The target is the ribosome assembly RNA-binding protein YhbY from Gammaproteobacteria.

Target sequence: MSKYTNKQIRHLRSLAHERKPVVIIGDKGLTQGVVDEIKNALEIHELIKVKIRTEEREDRNEMINLITQRTGSTQVQLVGHIVTLFKRSKEAKIPLPKS

Starting nanobody, numbered sequentially along the chain: QVQLVESGGGLVQAGGSLRLSCAASGLTFRRVAMAWFRRAPGKEREFVAAIRWRIGFAYYADSVKGRFTISRDHAKNTVSLQMNSLRPEDTAVYYCAAGRPDRYSNVRSGSTYNYWGQGTRVTVSA

Predicted complex (target, then binder):
Amino acid sequence: MSKYTNKQIRHLRSLAHERKPVVIIGDKGLTQGVVDEIKNALEIHELIKVKIRTEEREDRNEMINLITQRTGSTQVQLVGHIVTLFKRSKEAKIPLPKS
Amino acid sequence: QVQLVESGGGLVQAGGSLRLSCAASGLTFRRVAMAWFRRAPGKEREFVAAIRWRIGFAYYADSVKGRFTISRDHAKNTVSLQMNSLRPEDTAVYYCAAGRPDRYSNVRSGSTYNYWGQGTRVTVSA
Repeated sequence: MSKYTNKQIRHLRSLAHERKPVVIIGDKGLTQGVVDEIKNALEIHELIKVKIRTEEREDRNEMINLITQRTGSTQVQLVGHIVTLFKRSKEAKIPLPKS
Repeated sequence: QVQLVESGGGLVQAGGSLRLSCAASGLTFRRVAMAWFRRAPGKEREFVAAIRWRIGFAYYADSVKGRFTISRDHAKNTVSLQMNSLRPEDTAVYYCAAGRPDRYSNVRSGSTYNYWGQGTRVTVSA
């Protein structure tokens, strides 16, 4: 069961539409440095895009699963090689619509 | 037909560094993990580090975190273990291993790995 309602996810997708990726995962892959970079970006922005430079969809999906697990974030969207991640802070900087 | 050949072992003083290398040949596997295990005299083989070959995600034993770094080079089909701040208790034969973990597999367990190198000896003197 999703942590967020469909309405909340649609809202997050709308907010993400014009955002640019803030983290790029390149040839070195999902290193600890990349994980730490994503954690920091989520702490600052709550809603981010990450570009994943992999050739295979299976590798991309495996990376996203590990990223969400290790960062405590939620996958909001995946379009091509760009995943949108969300992690709510105590301050709830991005307001979410009610169910 | 996967063949694993370790190199880079030797004698080093405590506090020193050593880089192990493992050359892999044979077929490329989807969802391949490569790992280093070690066996000290009179002890059972223990997990050191592993890396998911294609995505680069790494795992470490608590005893080596912050001191050892596993990496891989797709172009050379090698996995490496950079060992810094070595201690006498790091003395062991180090084995390169390869396997195909699924989502239920424990990358820290030797049973996950189907292919093993012959090992390279590392001795850390006081």

All structures and binding outcomes described here are computed predictions, and none comes from an experiment.

The first design makes the mutations W53Y/R103V in the starting nanobody, where neither W53 in CDR2 nor R103 in CDR3 keeps up any contact with the target. It is predicted to bind better, and both mutations are carried forward. Y53 stays unengaged, but V103 rests against the target's N65 and L66. Binder F57 also gains target T31 and Q32, and binder Y104 reaches target Q69, while framework R72 loses a hydrogen bond to the backbone of target K28. A small nonpolar valine plausibly suits the surface around L66 better than arginine, though its effect cannot be separated from that of W53Y.

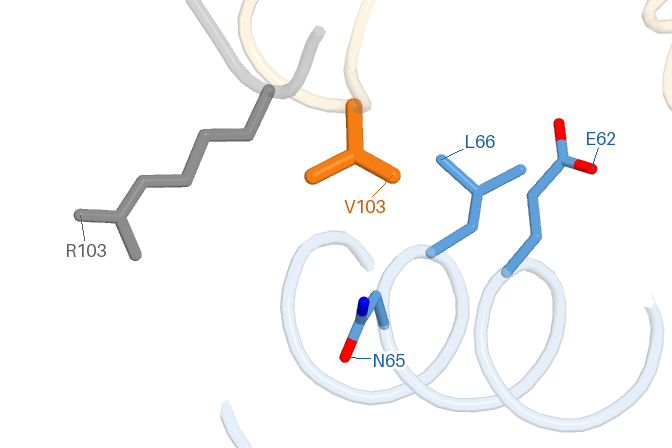
R103V beside target E62, N65 and L66, with the old binder laid onto the new pose, the old side chain in gray, the new one in orange and target residues in blue. Only one of the repeated predictions is pictured each time, with dashes for its possible hydrogen bonds; the description keeps to bonds found in a majority of the models.

R31G/R54S takes two arginines from this new best design. R31 in CDR1 only grazes target E58 and E62, whereas R54 in CDR2 lies against target D59 and forms a salt bridge with it. The result is a poorer predicted binder. G31 brushes E62, and S54 has only faint contact with D59 and E62. Losing the charge pair on this acidic patch is the likely cost.

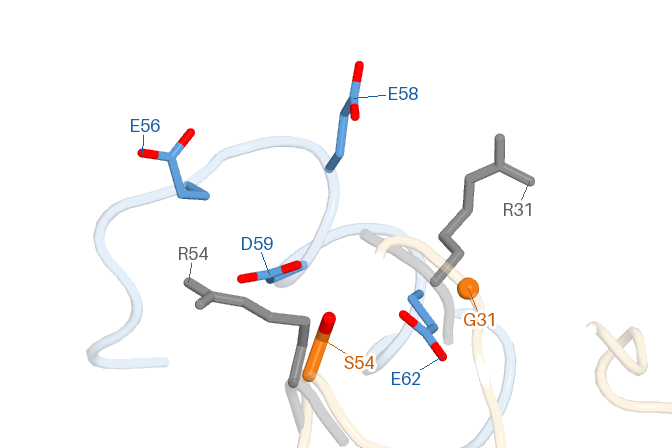
R54S and R31G with target E56, E58, D59 and E62.

R31Y/I55N changes the same lightly engaged R31 together with I55 in CDR2, which nestles against target E62, M63 and L66 and shares a backbone hydrogen bond with target L30. This design is far less likely to bind, by the model. It cannot be placed reliably on the target, so its contacts are unknown. Polar asparagine is probably a poor substitute beside methionine and leucine, although the new tyrosine may contribute.

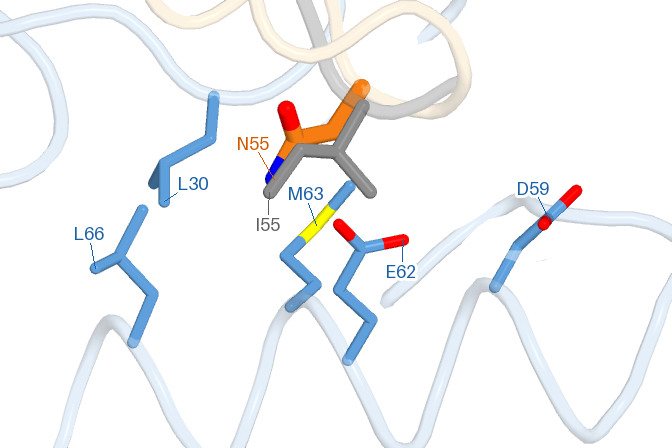
I55N laid onto the earlier design's pose, with target L30, D59, E62, M63 and L66.

A58P/R108Y alters one CDR2 and one CDR3 residue, neither in lasting contact with the target. The design is predicted to bind worse. P58 skims target L30 and Y108 remains unengaged. Binder R72 gains a hydrogen bond to the backbone of target D27, but binder F57 loses target T31 and Q32. Proline restricts the backbone and may shift the neighbouring phenylalanine.

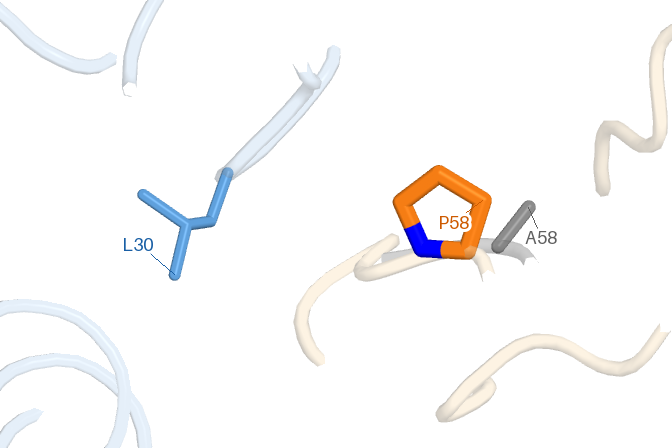
A58P near target L30.

R54S/F57Y replaces the arginine paired with target D59 and the CDR2 phenylalanine that lies across target L30, T31, Q32, V35, L66 and R70. By the model, binding becomes less likely. S54 forms a hydrogen bond to D59 and Y57 forms one to R70, but the ring loses T31 and Q32, and binder Y104 leaves target Q69. The new hydrogen bonds apparently do not repay the lost salt bridge and packing.

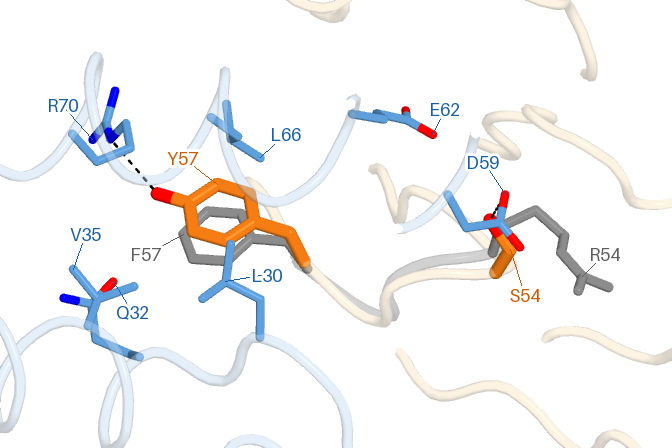
F57Y and R54S with target L30, Q32, V35, D59, E62, L66 and R70.

I55R/F57Y changes two hydrophobic CDR2 residues: I55, which sits against target E62, M63 and L66, and F57, which spans the patch around target L30 and R70. The design is a far poorer predicted binder, with no dependable bound arrangement. Since Y57 allowed one in the preceding design, suspicion falls mainly on the long, charged arginine, which may fit badly where isoleucine sat.

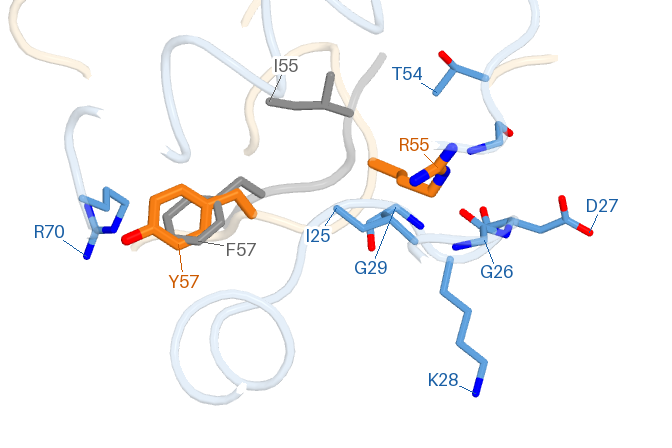
F57Y and I55R laid onto the earlier design's pose, with target I25 through G29, R53, T54 and R70.

R54A/Y59D removes the salt-bridge partner of target D59 and replaces the binder's Y59, a CDR2 residue in light contact with target L66 and R70. The design is predicted to bind much worse. A54 only grazes target D59 and E62, the new aspartate finds no steady partner, and binder F57 loses target Q32. Removing a positive charge while adding a negative one probably suits this largely acidic site poorly.

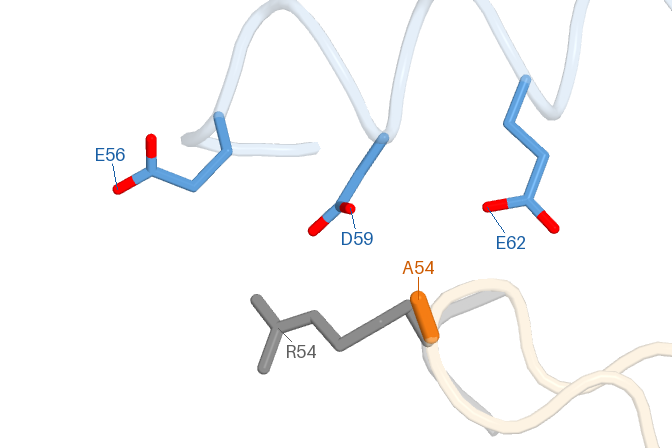
R54A with target E56, D59 and E62.

R31S/Y59G shortens two peripheral binder residues, R31 near target E58 and E62, and Y59 near target L66 and R70. The model makes this design less likely to bind. S31 just reaches E62, and G59 has no persistent contact. The tyrosine may matter more than its light contacts suggest, or glycine may loosen CDR2, but R31S could share the cost.

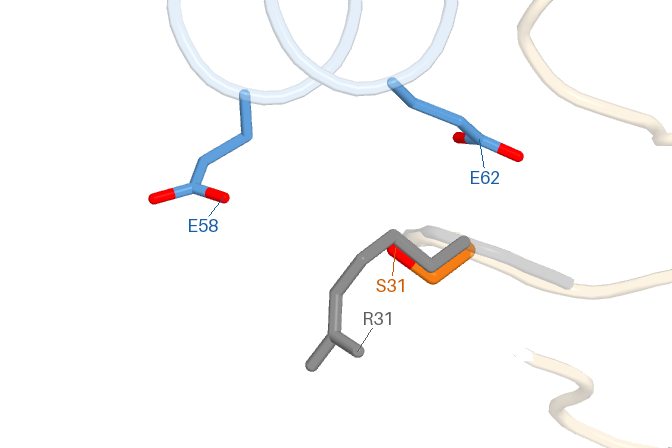
R31S with target E58 and E62.

In R31G/R52Y, glycine again replaces R31 at the edge of target E58 and E62. R52 in CDR2 formed a salt bridge with E62 in the starting design, and only brushes target E62 and L66 in the best design so far. Predicted binding is much worse, and the model settles on no reliable complex. Position 52 may need a positive charge near E62, or may lack room for a ring.

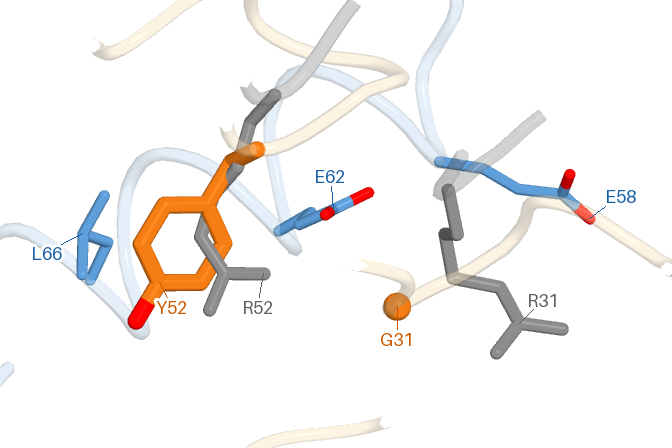
R52Y and R31G with target E58, E62 and L66.

R30S/R31G removes two adjacent CDR1 arginines. R30, paired with target E56 and E58 at the start, has no steady contact in the best design so far, and R31 only skims target E58 and E62. This is a better predicted binder, and both mutations are kept. S30 lightly touches E58, and G31 lightly touches E62. These contacts explain little, though small residues may let the loop sit more comfortably. The tolerance of G31 here suggests that R54S and R52Y caused the losses when paired with it.

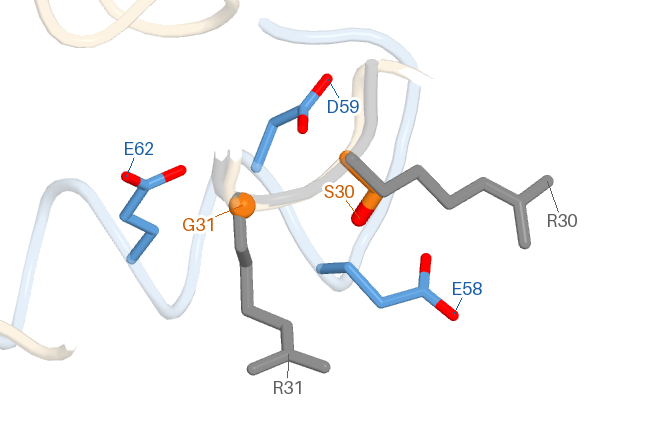
R30S and R31G with target E58, D59 and E62.

A33V/A58I enlarges two alanines, in CDR1 and CDR2, that have no regular contact with the target. The design is predicted to bind better and becomes the best design so far. Neither V33 nor I58 engages the target, so contacts do not explain the gain. The branched side chains might help support the loops from within the nanobody.

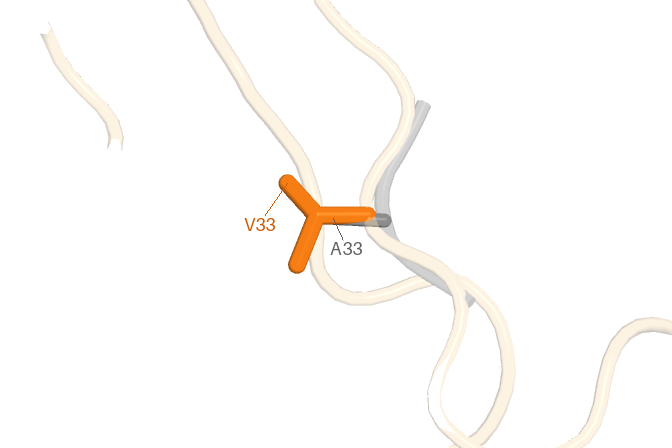
A33V, with no target residue close enough to be drawn.

I55L/Y59S exchanges binder I55, now packed against target D59, E62 and M63, for its isomer, and shortens the tyrosine that grazes target L66 and R70. The design is far less likely to bind, by the model, and has no trustworthy placement. The site may require the particular branching of isoleucine. However, both earlier designs that replaced Y59 also lost ground, so either mutation could be responsible.

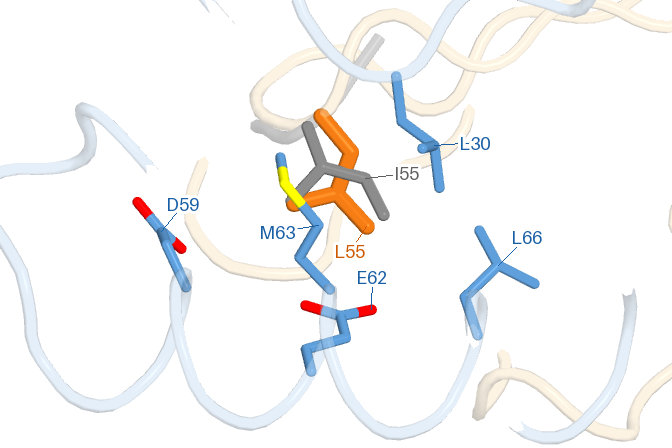
I55L with target L30, D59, E62, M63 and L66.

P101L/R108P removes one proline from CDR3 and introduces another, at positions that make no sustained contact with the target. By the model the design is more likely to bind, and both mutations are carried forward. L101 and P108 also stay off the interface. The contacts offer no explanation, but moving a proline could change which shapes the loop prefers.

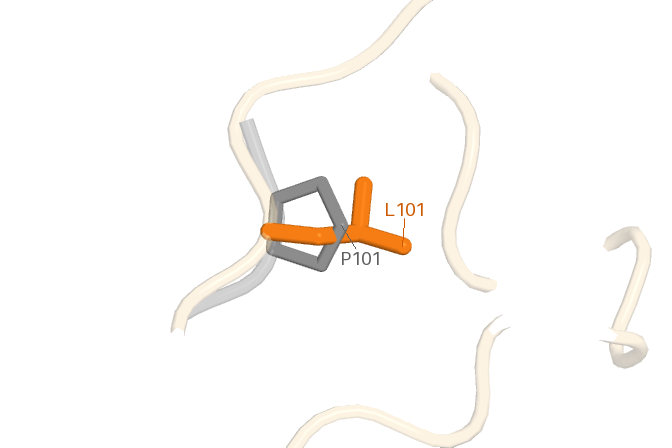
P101L, with no target residue near enough to show.

F57R/Y104R replaces two binder aromatics with arginine. F57 covers target L30, T31, Q32, L66 and R70, while Y104 in CDR3 leans on target Q69. The design is predicted to bind far worse, and no convincing complex emerges. A likely reason is that arginine at 57 gives up the ring's packing on the leucines and brings a like charge close to R70, though Y104R may add to the loss.

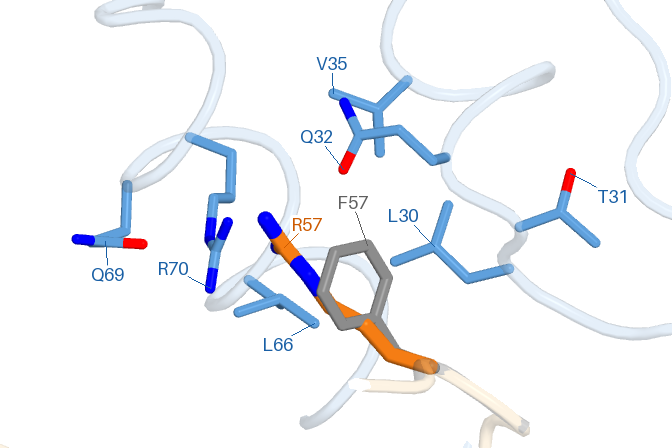
F57R laid onto the earlier design's pose, with target L30, T31, Q32, V35, L66, Q69 and R70.

F57V/V103S changes two binder residues that meet at target L66: F57, which extends to the patch around target L30, and V103, which also contacts target N65 and Q69. This is a much poorer predicted binder, whose position on the target is uncertain. Valine lacks the ring's reach and serine is small and polar, so together they probably leave much of the nonpolar surface uncovered.

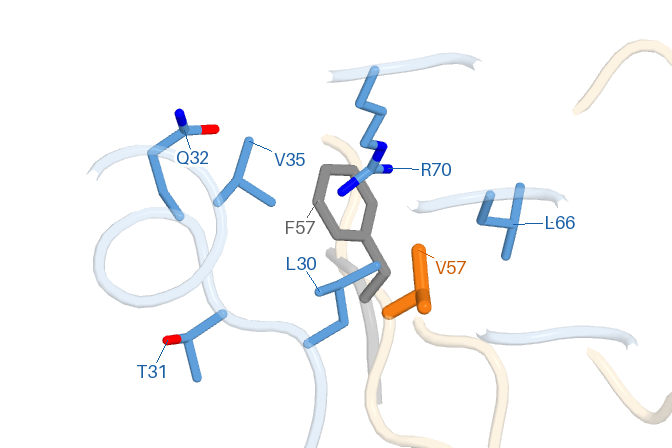
F57V with target L30, T31, Q32, V35, L66 and R70.

S30N/G56L alters binder S30, which by now forms a hydrogen bond to target E58, and G56 in CDR2, which just touches target L30. Binding is far less likely, by the model, and no reliable contacts can be read. Glycine between I55 and F57 may permit a tight turn that leucine would distort, although the effect of S30N is not isolated.

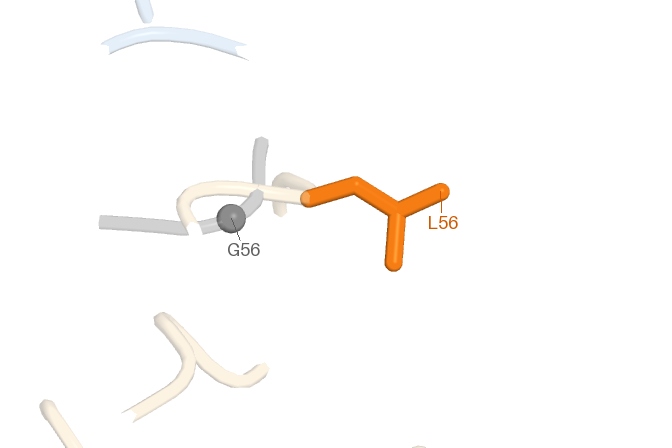
G56L, with no target residue within drawing distance.

G31S/I55E changes the glycine that brushes target E62 and the isoleucine that lies on target D59, E62 and M63 while its backbone bonds to target L30. The design is predicted to bind much worse and finds no well-defined position. Glutamate would put a negative charge beside two acidic residues and remove hydrophobic packing, which makes it the more probable cause.

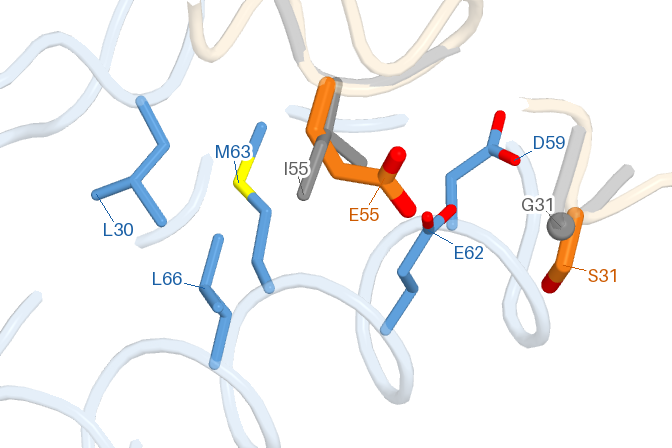
I55E and G31S laid onto the earlier design's pose, with target L30, D59, E62, M63 and L66.

Y104N/S105D changes neighbours in CDR3, where Y104 rests on target Q69 and S105 has no steady partner. Predicted binding is about the same, and the mutations are not kept. N104 forms a hydrogen bond to Q69, while D105 stays unengaged. At this edge of the site, a polar contact seems able to stand in for ring packing.

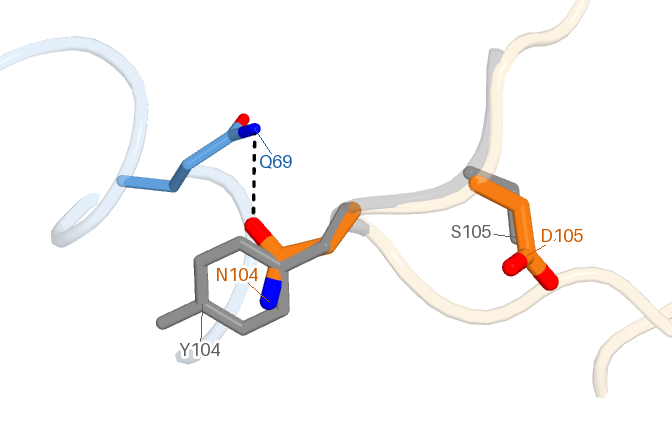
Y104N and S105D with target Q69.

The best design overall carries R30S/R31G/A33V/W53Y/A58I/P101L/R103V/R108P. It is predicted to bind far better than the starting nanobody, and its interface is modelled with confidence.

Final sequence: QVQLVESGGGLVQAGGSLRLSCAASGLTFSGVVMAWFRRAPGKEREFVAAIRYRIGFIYYADSVKGRFTISRDHAKNTVSLQMNSLRPEDTAVYYCAAGRLDVYSNVPSGSTYNYWGQGTRVTVSA

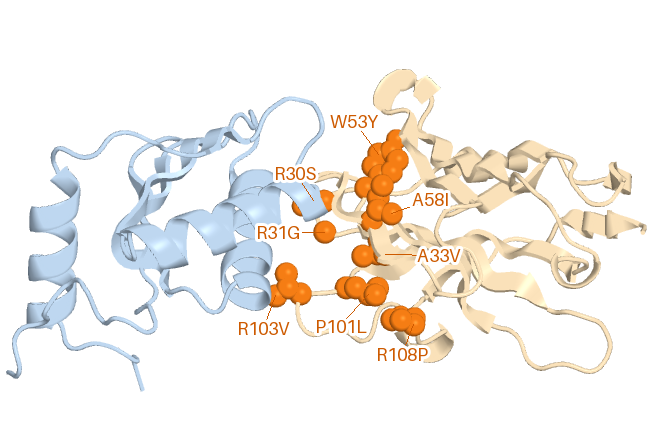
The whole final complex, with the target in pale blue, the binder in pale orange and the side chains that differ from the start as orange spheres.

The predictions favor a binder that presents a hydrophobic CDR2 flanked by positive charge. At its centre, I55 packs against target D59, E62 and M63 and bonds through its backbone to target L30, while F57 covers target L30, T31, Q32, L66 and R70. Binder R52 and R54 form salt bridges with target E62 and D59, respectively. CDR3 extends the surface with a small nonpolar V103 on target N65, L66 and Q69, and with tyrosine or asparagine at 104 against Q69. In CDR1, small residues at 30 and 31 are preferred to the arginine pair, with S30 hydrogen bonded to target E58. The binder pairs V33 with I58, and L101 with P108, are also favored despite making no steady contact.

Because mutations came in pairs, the case against any single one is an inference. The predictions nevertheless argue against replacing binder I55, even with leucine, exchanging F57 for a smaller or more polar residue, adding bulk at G56, placing proline at 58, or giving up R52, R54 or Y59.